Antibody substitutions against an IraD/Gp25-like protein

The target was an IraD/Gp25-like domain-containing protein from Trinickia: MLVDNDFLGRGWSFPIGLSTSGRLRWSTGEEKIRQSILIILRTVPGERVLMPTFGCRLGELVFAPDSNATRALAQAYVNEALRLWEPRIEPPAVTVDVDPKAPNVLQIAIDYVVRTTNRAGNLVYPFYLK

The starting antibody Fv, numbered sequentially along its heavy (H:) and light (L:) chains, was: VH: QVQLVQSGAEVKKPGESVKVSCKASGYDSSSPLIHWVRQAPGQGLEWMGWINLERGNKQYNEKFKGRVTITADKSTSTAYMELSSLRSEDTAVYYCARGLNVLLYWGQGTTVTVSS VL: DIQMTQSPSSLSASVGDRVTITCKASQNIYYYLAWYQQKPGKAPKLLISSASDLQSGVPSRFSGSGSGTDFTLTISSLQPEDFATYFCQQYVTQFVTFGQGTKVEIK

Modelled complex:
Amino acid sequence: MLVDNDFLGRGWSFPIGLSTSGRLRWSTGEEKIRQSILIILRTVPGERVLMPTFGCRLGELVFAPDSNATRALAQAYVNEALRLWEPRIEPPAVTVDVDPKAPNVLQIAIDYVVRTTNRAGNLVYPFYLK
Amino acid sequence: QVQLVQSGAEVKKPGESVKVSCKASGYDSSSPLIHWVRQAPGQGLEWMGWINLERGNKQYNEKFKGRVTITADKSTSTAYMELSSLRSEDTAVYYCARGLNVLLYWGQGTTVTVSS
Amino acid sequence: DIQMTQSPSSLSASVGDRVTITCKASQNIYYYLAWYQQKPGKAPKLLISSASDLQSGVPSRFSGSGSGTDFTLTISSLQPEDFATYFCQQYVTQFVTFGQGTKVEIK
Repeated sequence: MLVDNDFLGRGWSFPIGLSTSGRLRWSTGEEKIRQSILIILRTVPGERVLMPTFGCRLGELVFAPDSNATRALAQAYVNEALRLWEPRIEPPAVTVDVDPKAPNVLQIAIDYVVRTTNRAGNLVYPFYLK
Repeated sequence: QVQLVQSGAEVKKPGESVKVSCKASGYDSSSPLIHWVRQAPGQGLEWMGWINLERGNKQYNEKFKGRVTITADKSTSTAYMELSSLRSEDTAVYYCARGLNVLLYWGQGTTVTVSS
Repeated sequence: DIQMTQSPSSLSASVGDRVTITCKASQNIYYYLAWYQQKPGKAPKLLISSASDLQSGVPSRFSGSGSGTDFTLTISSLQPEDFATYFCQQYVTQFVTFGQGTKVEIK
């Protein structure tokens, strides 16, 4: 039997948001997966003492120019991180675009499927270049 | 039940463009993506790219980037693949397929013949 | 890019034979491998996902095994309707690649 991250998320969720009723938080396993994806993408490898490889290498790109090479690396880093650290989804489809109005922001679109329910999910993660 | 219906066969000359359509019907909560895969006579399968019908984001195979344009019309649930600057080696059956990781549902295929 | 190499390119076998087709990835794809069957004039049909997970409606004589870089599709007792070309596909990345195919001919 595998330990479910959902158990750890009830009283320990980050970001803290819908804690007025643990019942609602508990029943939204898909929301737990979205939160997990966000945490993985925000976490720099080495940042967690007990899990030093946990996270995503996106931070290596913070000073990179917006180029096709940078976008390809961002896509690869996100795919790698989610494959390693979010086992509840199939390997996601990741696209990286730039909003012309905000050229310093990589808009990272992530399309995924939850393995146990076979339901599609998606999110867009903004990554800011300096 | 998911169904993918493609436009009919095309005969083209070198240098022209072809646009193949793929109309998706039926409910499928598991996959937002339409892939394009081609197969030259007697050859294997070659992935060309995908588009998300709902969101419009897309990915191309680098081999075809610059010659292929994949688009979608959300109101009709139809994906399109346009291949420009056709050559004789582009003669193939062009399939659309639906799935995120694996290609579970396939269209019937569209034969494109490029001859001088 | 991840290259997928199938072996053999073709084979002939009799009804009832055990048939084995291999697929080798140029780098680790873990378990993210699918197998397809394609009959002449038809679109491919998904047989197996995740290296070994049989799709609903696929006969139990089909099985898949392997992980990492080396994968196998086995047909335990070949039937006349199994005359087809078989393709492997990796999906560890969103840049799909197929093996070149293995044609199975019934004697």

All structures and binding effects were computed rather than measured.

1. The first candidate combined H:W50F, H:Q59E and L:Y32D. H:Trp50 had rested on the target's Ala93 and Thr95 (target residues carry no prefix), H:Gln59 had hydrogen-bonded to Gln75, and L:Tyr32 had touched Pro91 and bonded to Arg115. Predicted binding stayed about level, so the starting design remained the baseline. Both heavy-chain replacements kept their contacts, while L:Asp32 traded the tyrosine's for a possibly compensating salt bridge with Arg83.

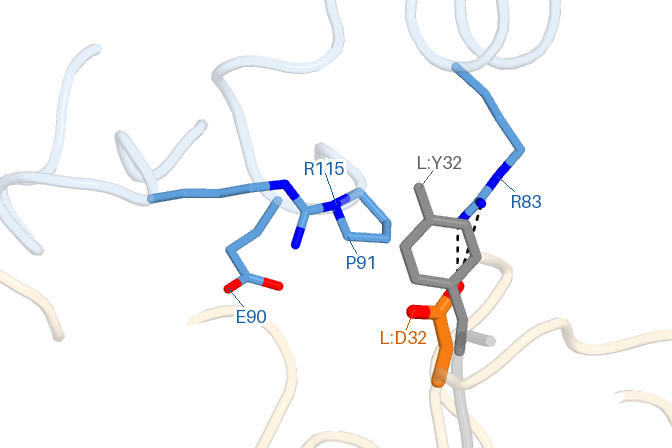
L:Y32D near Arg83, Glu90, Pro91 and Arg115, with the old side chain gray, the new one orange and target residues blue. The close-ups each come from a single predicted structure, whose polar contacts are dashed; only those that persist from model to model count as bonds in the text.

2. L:Y32W alone replaced that same tyrosine beside Pro91 and Arg115. The computed call was a gain, and this became the baseline. Tryptophan gave up the hydrogen bond but lay against Glu90, Pro91 and Arg115, suggesting that these loop residues reward a broad, flat ring.

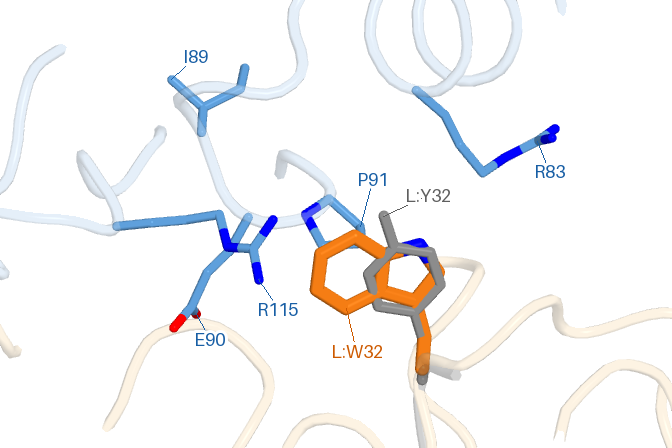
L:Y32W with Arg83, Glu90, Pro91 and Arg115.

3. Next came H:S29K, H:N57Q and L:V92F. H:Ser29 had shared a backbone hydrogen bond with Ala120, H:Asn57 had bonded to Thr95 and Asp111, and L:Val92 had grazed Arg83 and Pro91. The predicted outcome was a loss of affinity. L:Phe92 settled against Arg83, but H:Lys29 lost the backbone bond and H:Gln57 lost both of its bonds, perhaps because the longer amide no longer lined up.

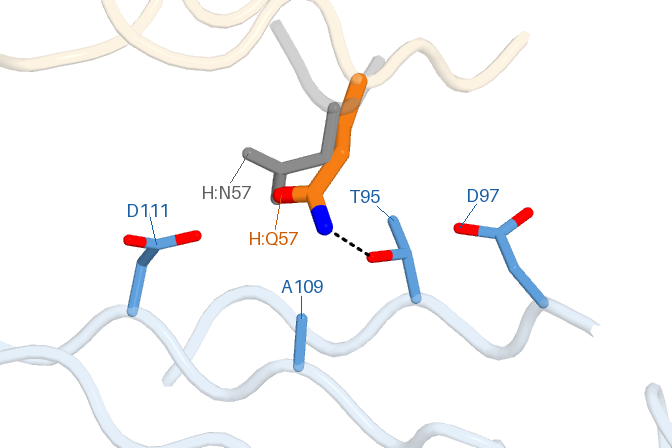
H:N57Q with Thr95, Asp97, Ala109 and Asp111.

4. L:Q94L replaced a glutamine that nestled against Gln75, Ala93 and Val94, hydrogen-bonding to Asn79 and the Val94 backbone. Relative to the baseline, modelled binding deteriorated sharply, and the antibody could not be placed reliably. Leucine's side chain cannot form hydrogen bonds, so the amide probably served as an anchor between the target's helix and strand.

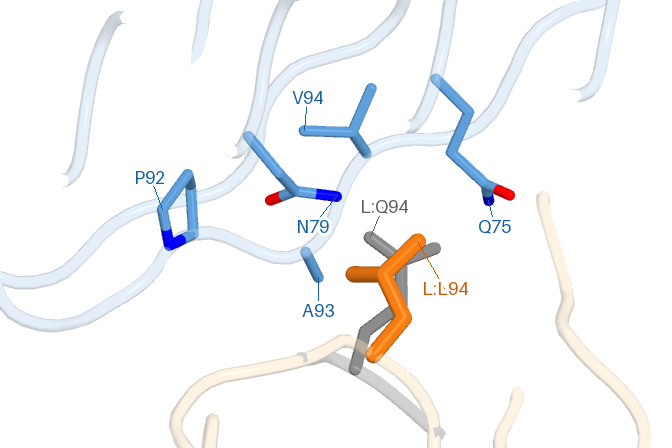
L:Q94L with Gln75, Asn79, Ala93 and Val94.

5. This candidate carried H:S30K, H:R55N and L:Y91R. H:Ser30 had brushed Val113, Asn118 and Ala120, H:Arg55 had leaned on Asn122, and L:Tyr91 on Pro91. It was predicted to bind far worse than the baseline. H:Lys30 bonded to Asn118 and L:Arg91 to the backbone of Pro91 and Pro92, but H:Asn55 made only faint contact. Nearby, H:Leu100 slipped off Asp111 and L:Phe95 off Gln75, so the new bonds may have cost the overall fit.

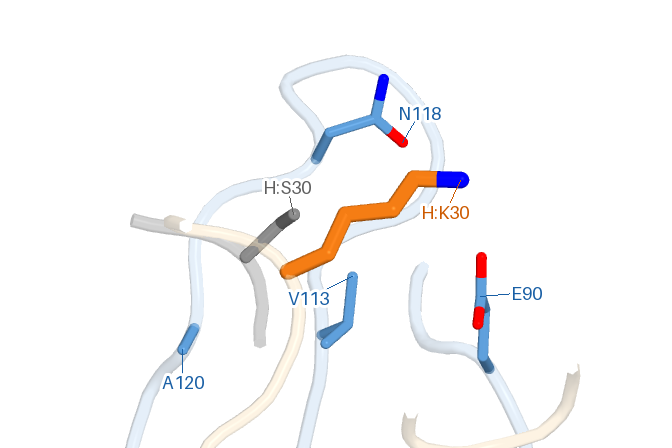
H:S30K with Val113, Asn118 and Ala120.

6. L:Y91W and L:V92M changed the tyrosine resting on Pro91 and the valine skimming Arg83 and Pro91. Predicted binding fell steeply, leaving no dependable model of the complex. Two larger neighbors may have crowded this spot, though neither was tested alone.

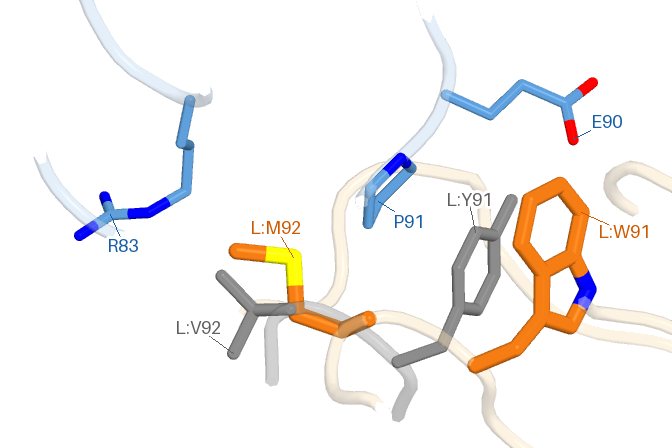
L:Y91W and L:V92M with Arg83, Glu90 and Pro91.

7. H:R55W, L:W32S and L:F95H altered residues that lay, respectively, on Asn122, on Glu90, Pro91 and Arg115, and on Gln75. The computed call was a large loss, with the binding position unresolved. Removing the tryptophan ring that had helped in candidate 2 was a plausible contributor.

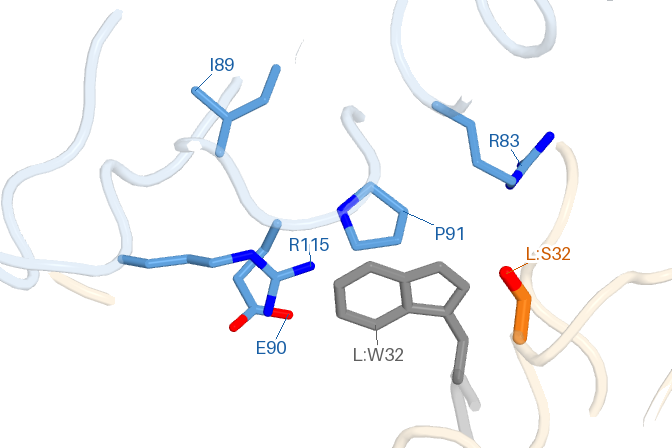
L:W32S with Glu90, Pro91 and Arg115.

8. H:L100Y, H:N101S and L:Y30D came together. H:Leu100 had covered Asp111, Tyr112 and Val113, H:Asn101 had bonded to the Pro91 backbone, and L:Tyr30 had pressed on and bonded to Arg83. Predicted affinity dropped. H:Tyr100 added backbone bonds to Asp111 and Tyr112, H:Ser101 switched to Glu90, and L:Asp30 formed a salt bridge with Arg83. These apparently failed to offset the lost contacts, which included H:Ser29's bond to Ala120 and L:Tyr91's hold on Pro91.

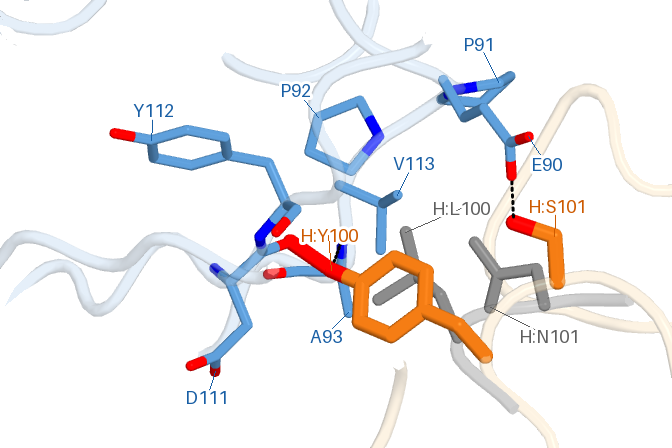
H:L100Y and H:N101S with Glu90, Pro91, Asp111, Tyr112 and Val113.

9. H:S30E, H:R55S and L:Y31L replaced a serine lightly touching Val113, Asn118 and Ala120, the arginine on Asn122, and a tyrosine bonded to Arg115. Modelled binding weakened against the baseline. H:Glu30 reached Asn118 and Arg119 without forming a salt bridge, H:Ser55 lost contact, and L:Leu31 only grazed Arg115. H:Ser29's backbone bond to Ala120 also disappeared, which may have contributed.

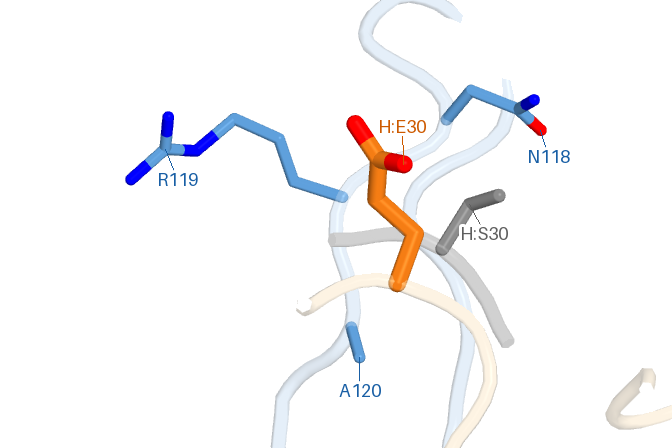
H:S30E with Asn118, Arg119 and Ala120.

10. The next set was H:S29D, L:Y30E and L:D53T. H:Ser29 had held the Ala120 backbone and L:Tyr30 had engaged Arg83, while L:Asp53 had no stable contact. The variant was predicted to be a better binder and became the baseline. H:Asp29 kept the backbone bond and added a salt bridge to Arg119, L:Glu30 formed one with Arg83, and L:Thr53 stayed clear. Matching acids to arginines probably helped, although the three effects could not be separated.

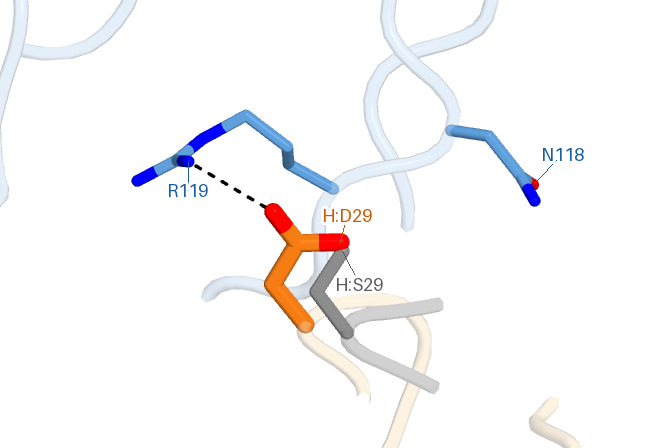
H:S29D with Asn118 and Arg119.

11. H:N57H and L:W32V changed the asparagine bonded to Thr95 and Asp111 and the tryptophan spanning Glu90, Pro91 and Arg115. Predicted binding went down a long way. H:His57 still touched Thr95 but made neither bond, and L:Val32 scarcely reached Pro91. Valine offered neither a broad ring nor the salt bridge that aspartate had found, and the missing heavy-chain bonds likely added to the cost.

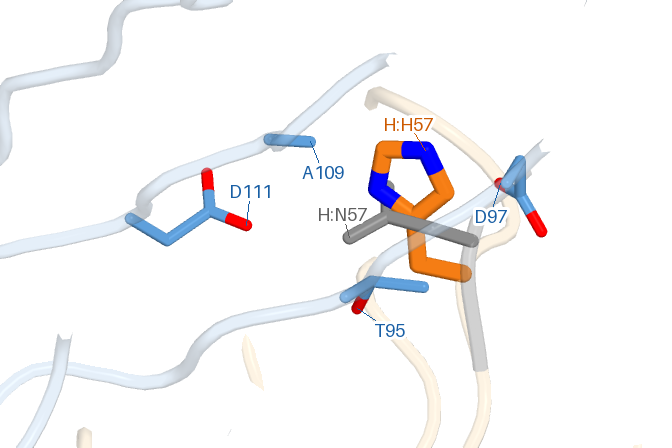
H:N57H with Thr95, Asp97, Ala109 and Asp111.

12. H:S30I, H:R55T and L:Y31A replaced the serine hovering near Val113 and Asn118 through Ala120, the arginine now on Val124, and the tyrosine bonded to Arg115. The computed call was essentially no change, and the baseline stood. H:Ile30 brushed Ala120, the other two made no lasting contact, and H:Asn57 lost its Asp111 bond. Those contacts seemed dispensable here, though L:Tyr91's return to Pro91 may have compensated.

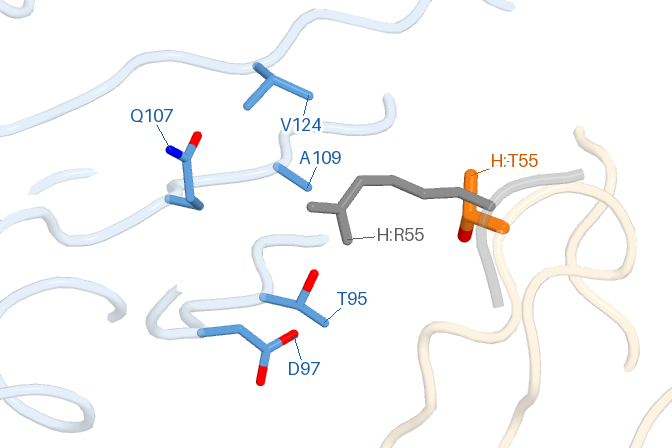
H:R55T with Asp97, Ala109 and Val124.

13. H:V102L changed a residue with no persistent target contact, while L:Y31Q replaced the tyrosine bonded to Arg115. Predicted affinity rose, and both were carried forward. H:Leu102 stayed off the target and L:Gln31 only skimmed Arg115, so their own contacts did not explain it. The benefit may have been indirect: H:Arg55 gained a salt bridge to Asp111, H:Ser30 met Val113, and H:Asn101 bonded to the Pro92 backbone.

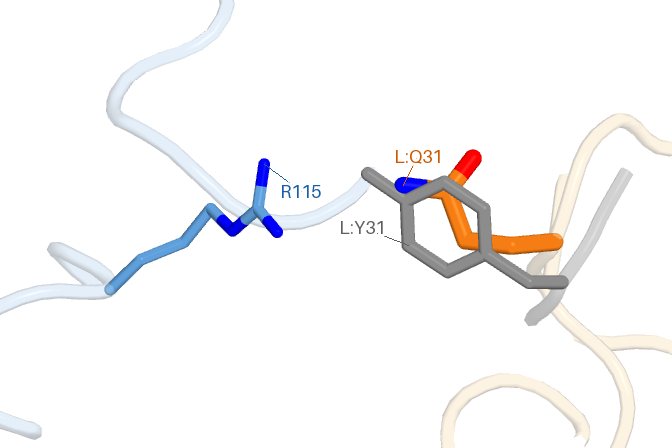
L:Y31Q with Arg115.

14. This candidate joined H:P32G, H:L33V and H:R55E. H:Pro32 had sat on Ala120, H:Leu33 had grazed Ala93, and H:Arg55 had paired with Asp111 and touched Asn122. Modelled binding deteriorated severely, and no trustworthy arrangement emerged. Glutamate could have repelled Asp111, and glycine could have loosened a loop that proline held firm.

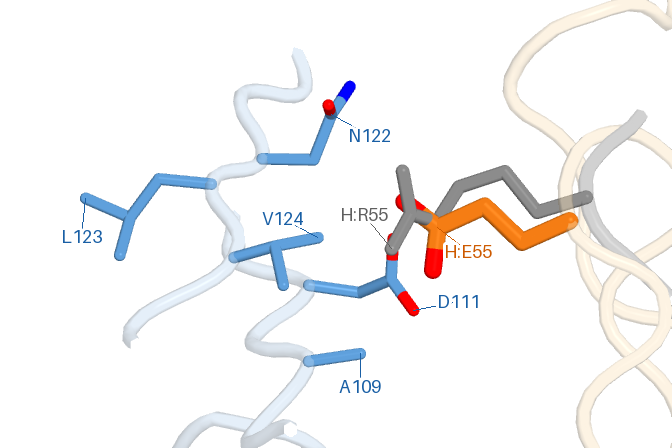
H:R55E laid onto the earlier design's pose, with Asp111, Asn122 and Val124.

15. H:D29W and H:R55H replaced the aspartate touching Arg119 and bonded to the Ala120 backbone, and the arginine engaging Asp111 and Asn122. The variant was predicted to bind about as well as the baseline, which was retained. H:Trp29 preserved both contacts, while H:His55 kept Asn122 without the salt bridge. A new backbone bond from H:Ser30 to Asn118 may have balanced that loss.

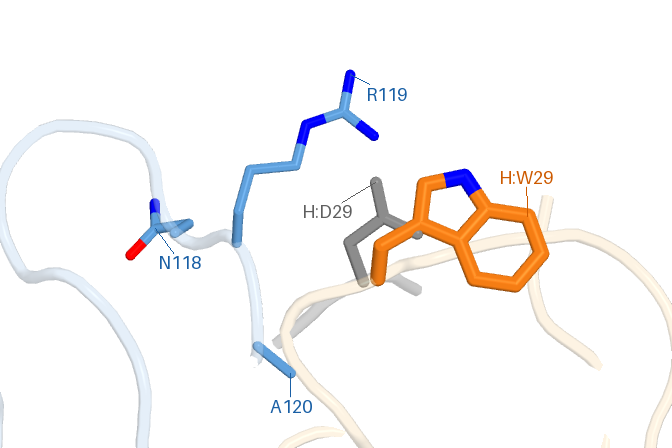
H:D29W with Asn118, Arg119 and Ala120.

16. H:S30T, H:W50F and H:N52K changed the serine on Val113 and Asn118, the tryptophan on Ala93 and Thr95, and an asparagine hydrogen-bonded to Asp111. Predicted binding went up, and all three were kept. H:Thr30 retained Asn118, and H:Phe50 covered the same residues as before. H:Lys52 took over the salt bridge to Asp111, while H:Arg55 shifted to Asp97 and lay across Ala109 and Val124. Giving each aspartate its own positive partner was the likeliest reason, though the lysine was not tested alone.

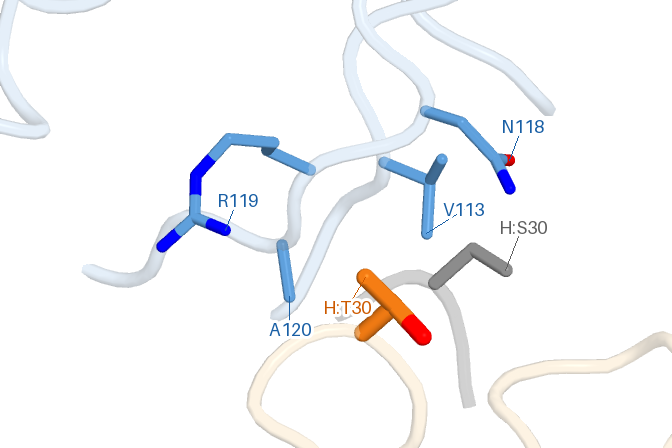
H:S30T with Val113, Asn118, Arg119 and Ala120.

Candidate 16 was the best overall, with a confidently modelled interface and far better predicted binding than the start. It carried H:S29D, H:S30T, H:W50F, H:N52K, H:V102L, L:Y30E, L:Y31Q, L:Y32W and L:D53T.

Its sequence was: VH: QVQLVQSGAEVKKPGESVKVSCKASGYDDTSPLIHWVRQAPGQGLEWMGFIKLERGNKQYNEKFKGRVTITADKSTSTAYMELSSLRSEDTAVYYCARGLNLLLYWGQGTTVTVSS VL: DIQMTQSPSSLSASVGDRVTITCKASQNIEQWLAWYQQKPGKAPKLLISSASTLQSGVPSRFSGSGSGTDFTLTISSLQPEDFATYFCQQYVTQFVTFGQGTKVEIK

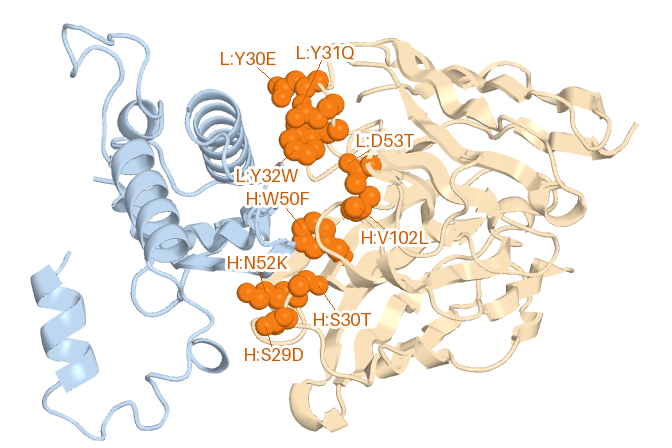
The final complex, with the target pale blue, the binder pale orange and side chains that differ from the start as orange spheres.

For this target, the predictions most clearly favored tryptophan at L:32, over Glu90 and Pro91, and glutamine at L:94, bonding to Asn79 and the Val94 backbone. Both were supported by single substitutions. Combined changes pointed to complementary charges: acids at H:29 and L:30 facing Arg119 and Arg83, and bases at H:52 and H:55 facing Asp111 and Asp97. H:29 and H:55 also tolerated some uncharged residues.

The favored design further relied on nonpolar cover from H:Pro32 on Ala120, H:Phe50 on Ala93 and Thr95, H:Leu100 on Asp111 through Val113, and L:Phe95 on Gln75. Amides supplied hydrogen bonds from H:Asn57 to Thr95, H:Gln59 to Gln75, and H:Asn101 to the backbone of Pro91 and Pro92.

The predictions argued against leucine at L:94 and, less directly, against serine or valine at L:32, larger residues at H:57, replacing L:Tyr91, and an acid at H:55. New hydrogen bonds were not enough to improve predicted binding when established contacts were lost along the way.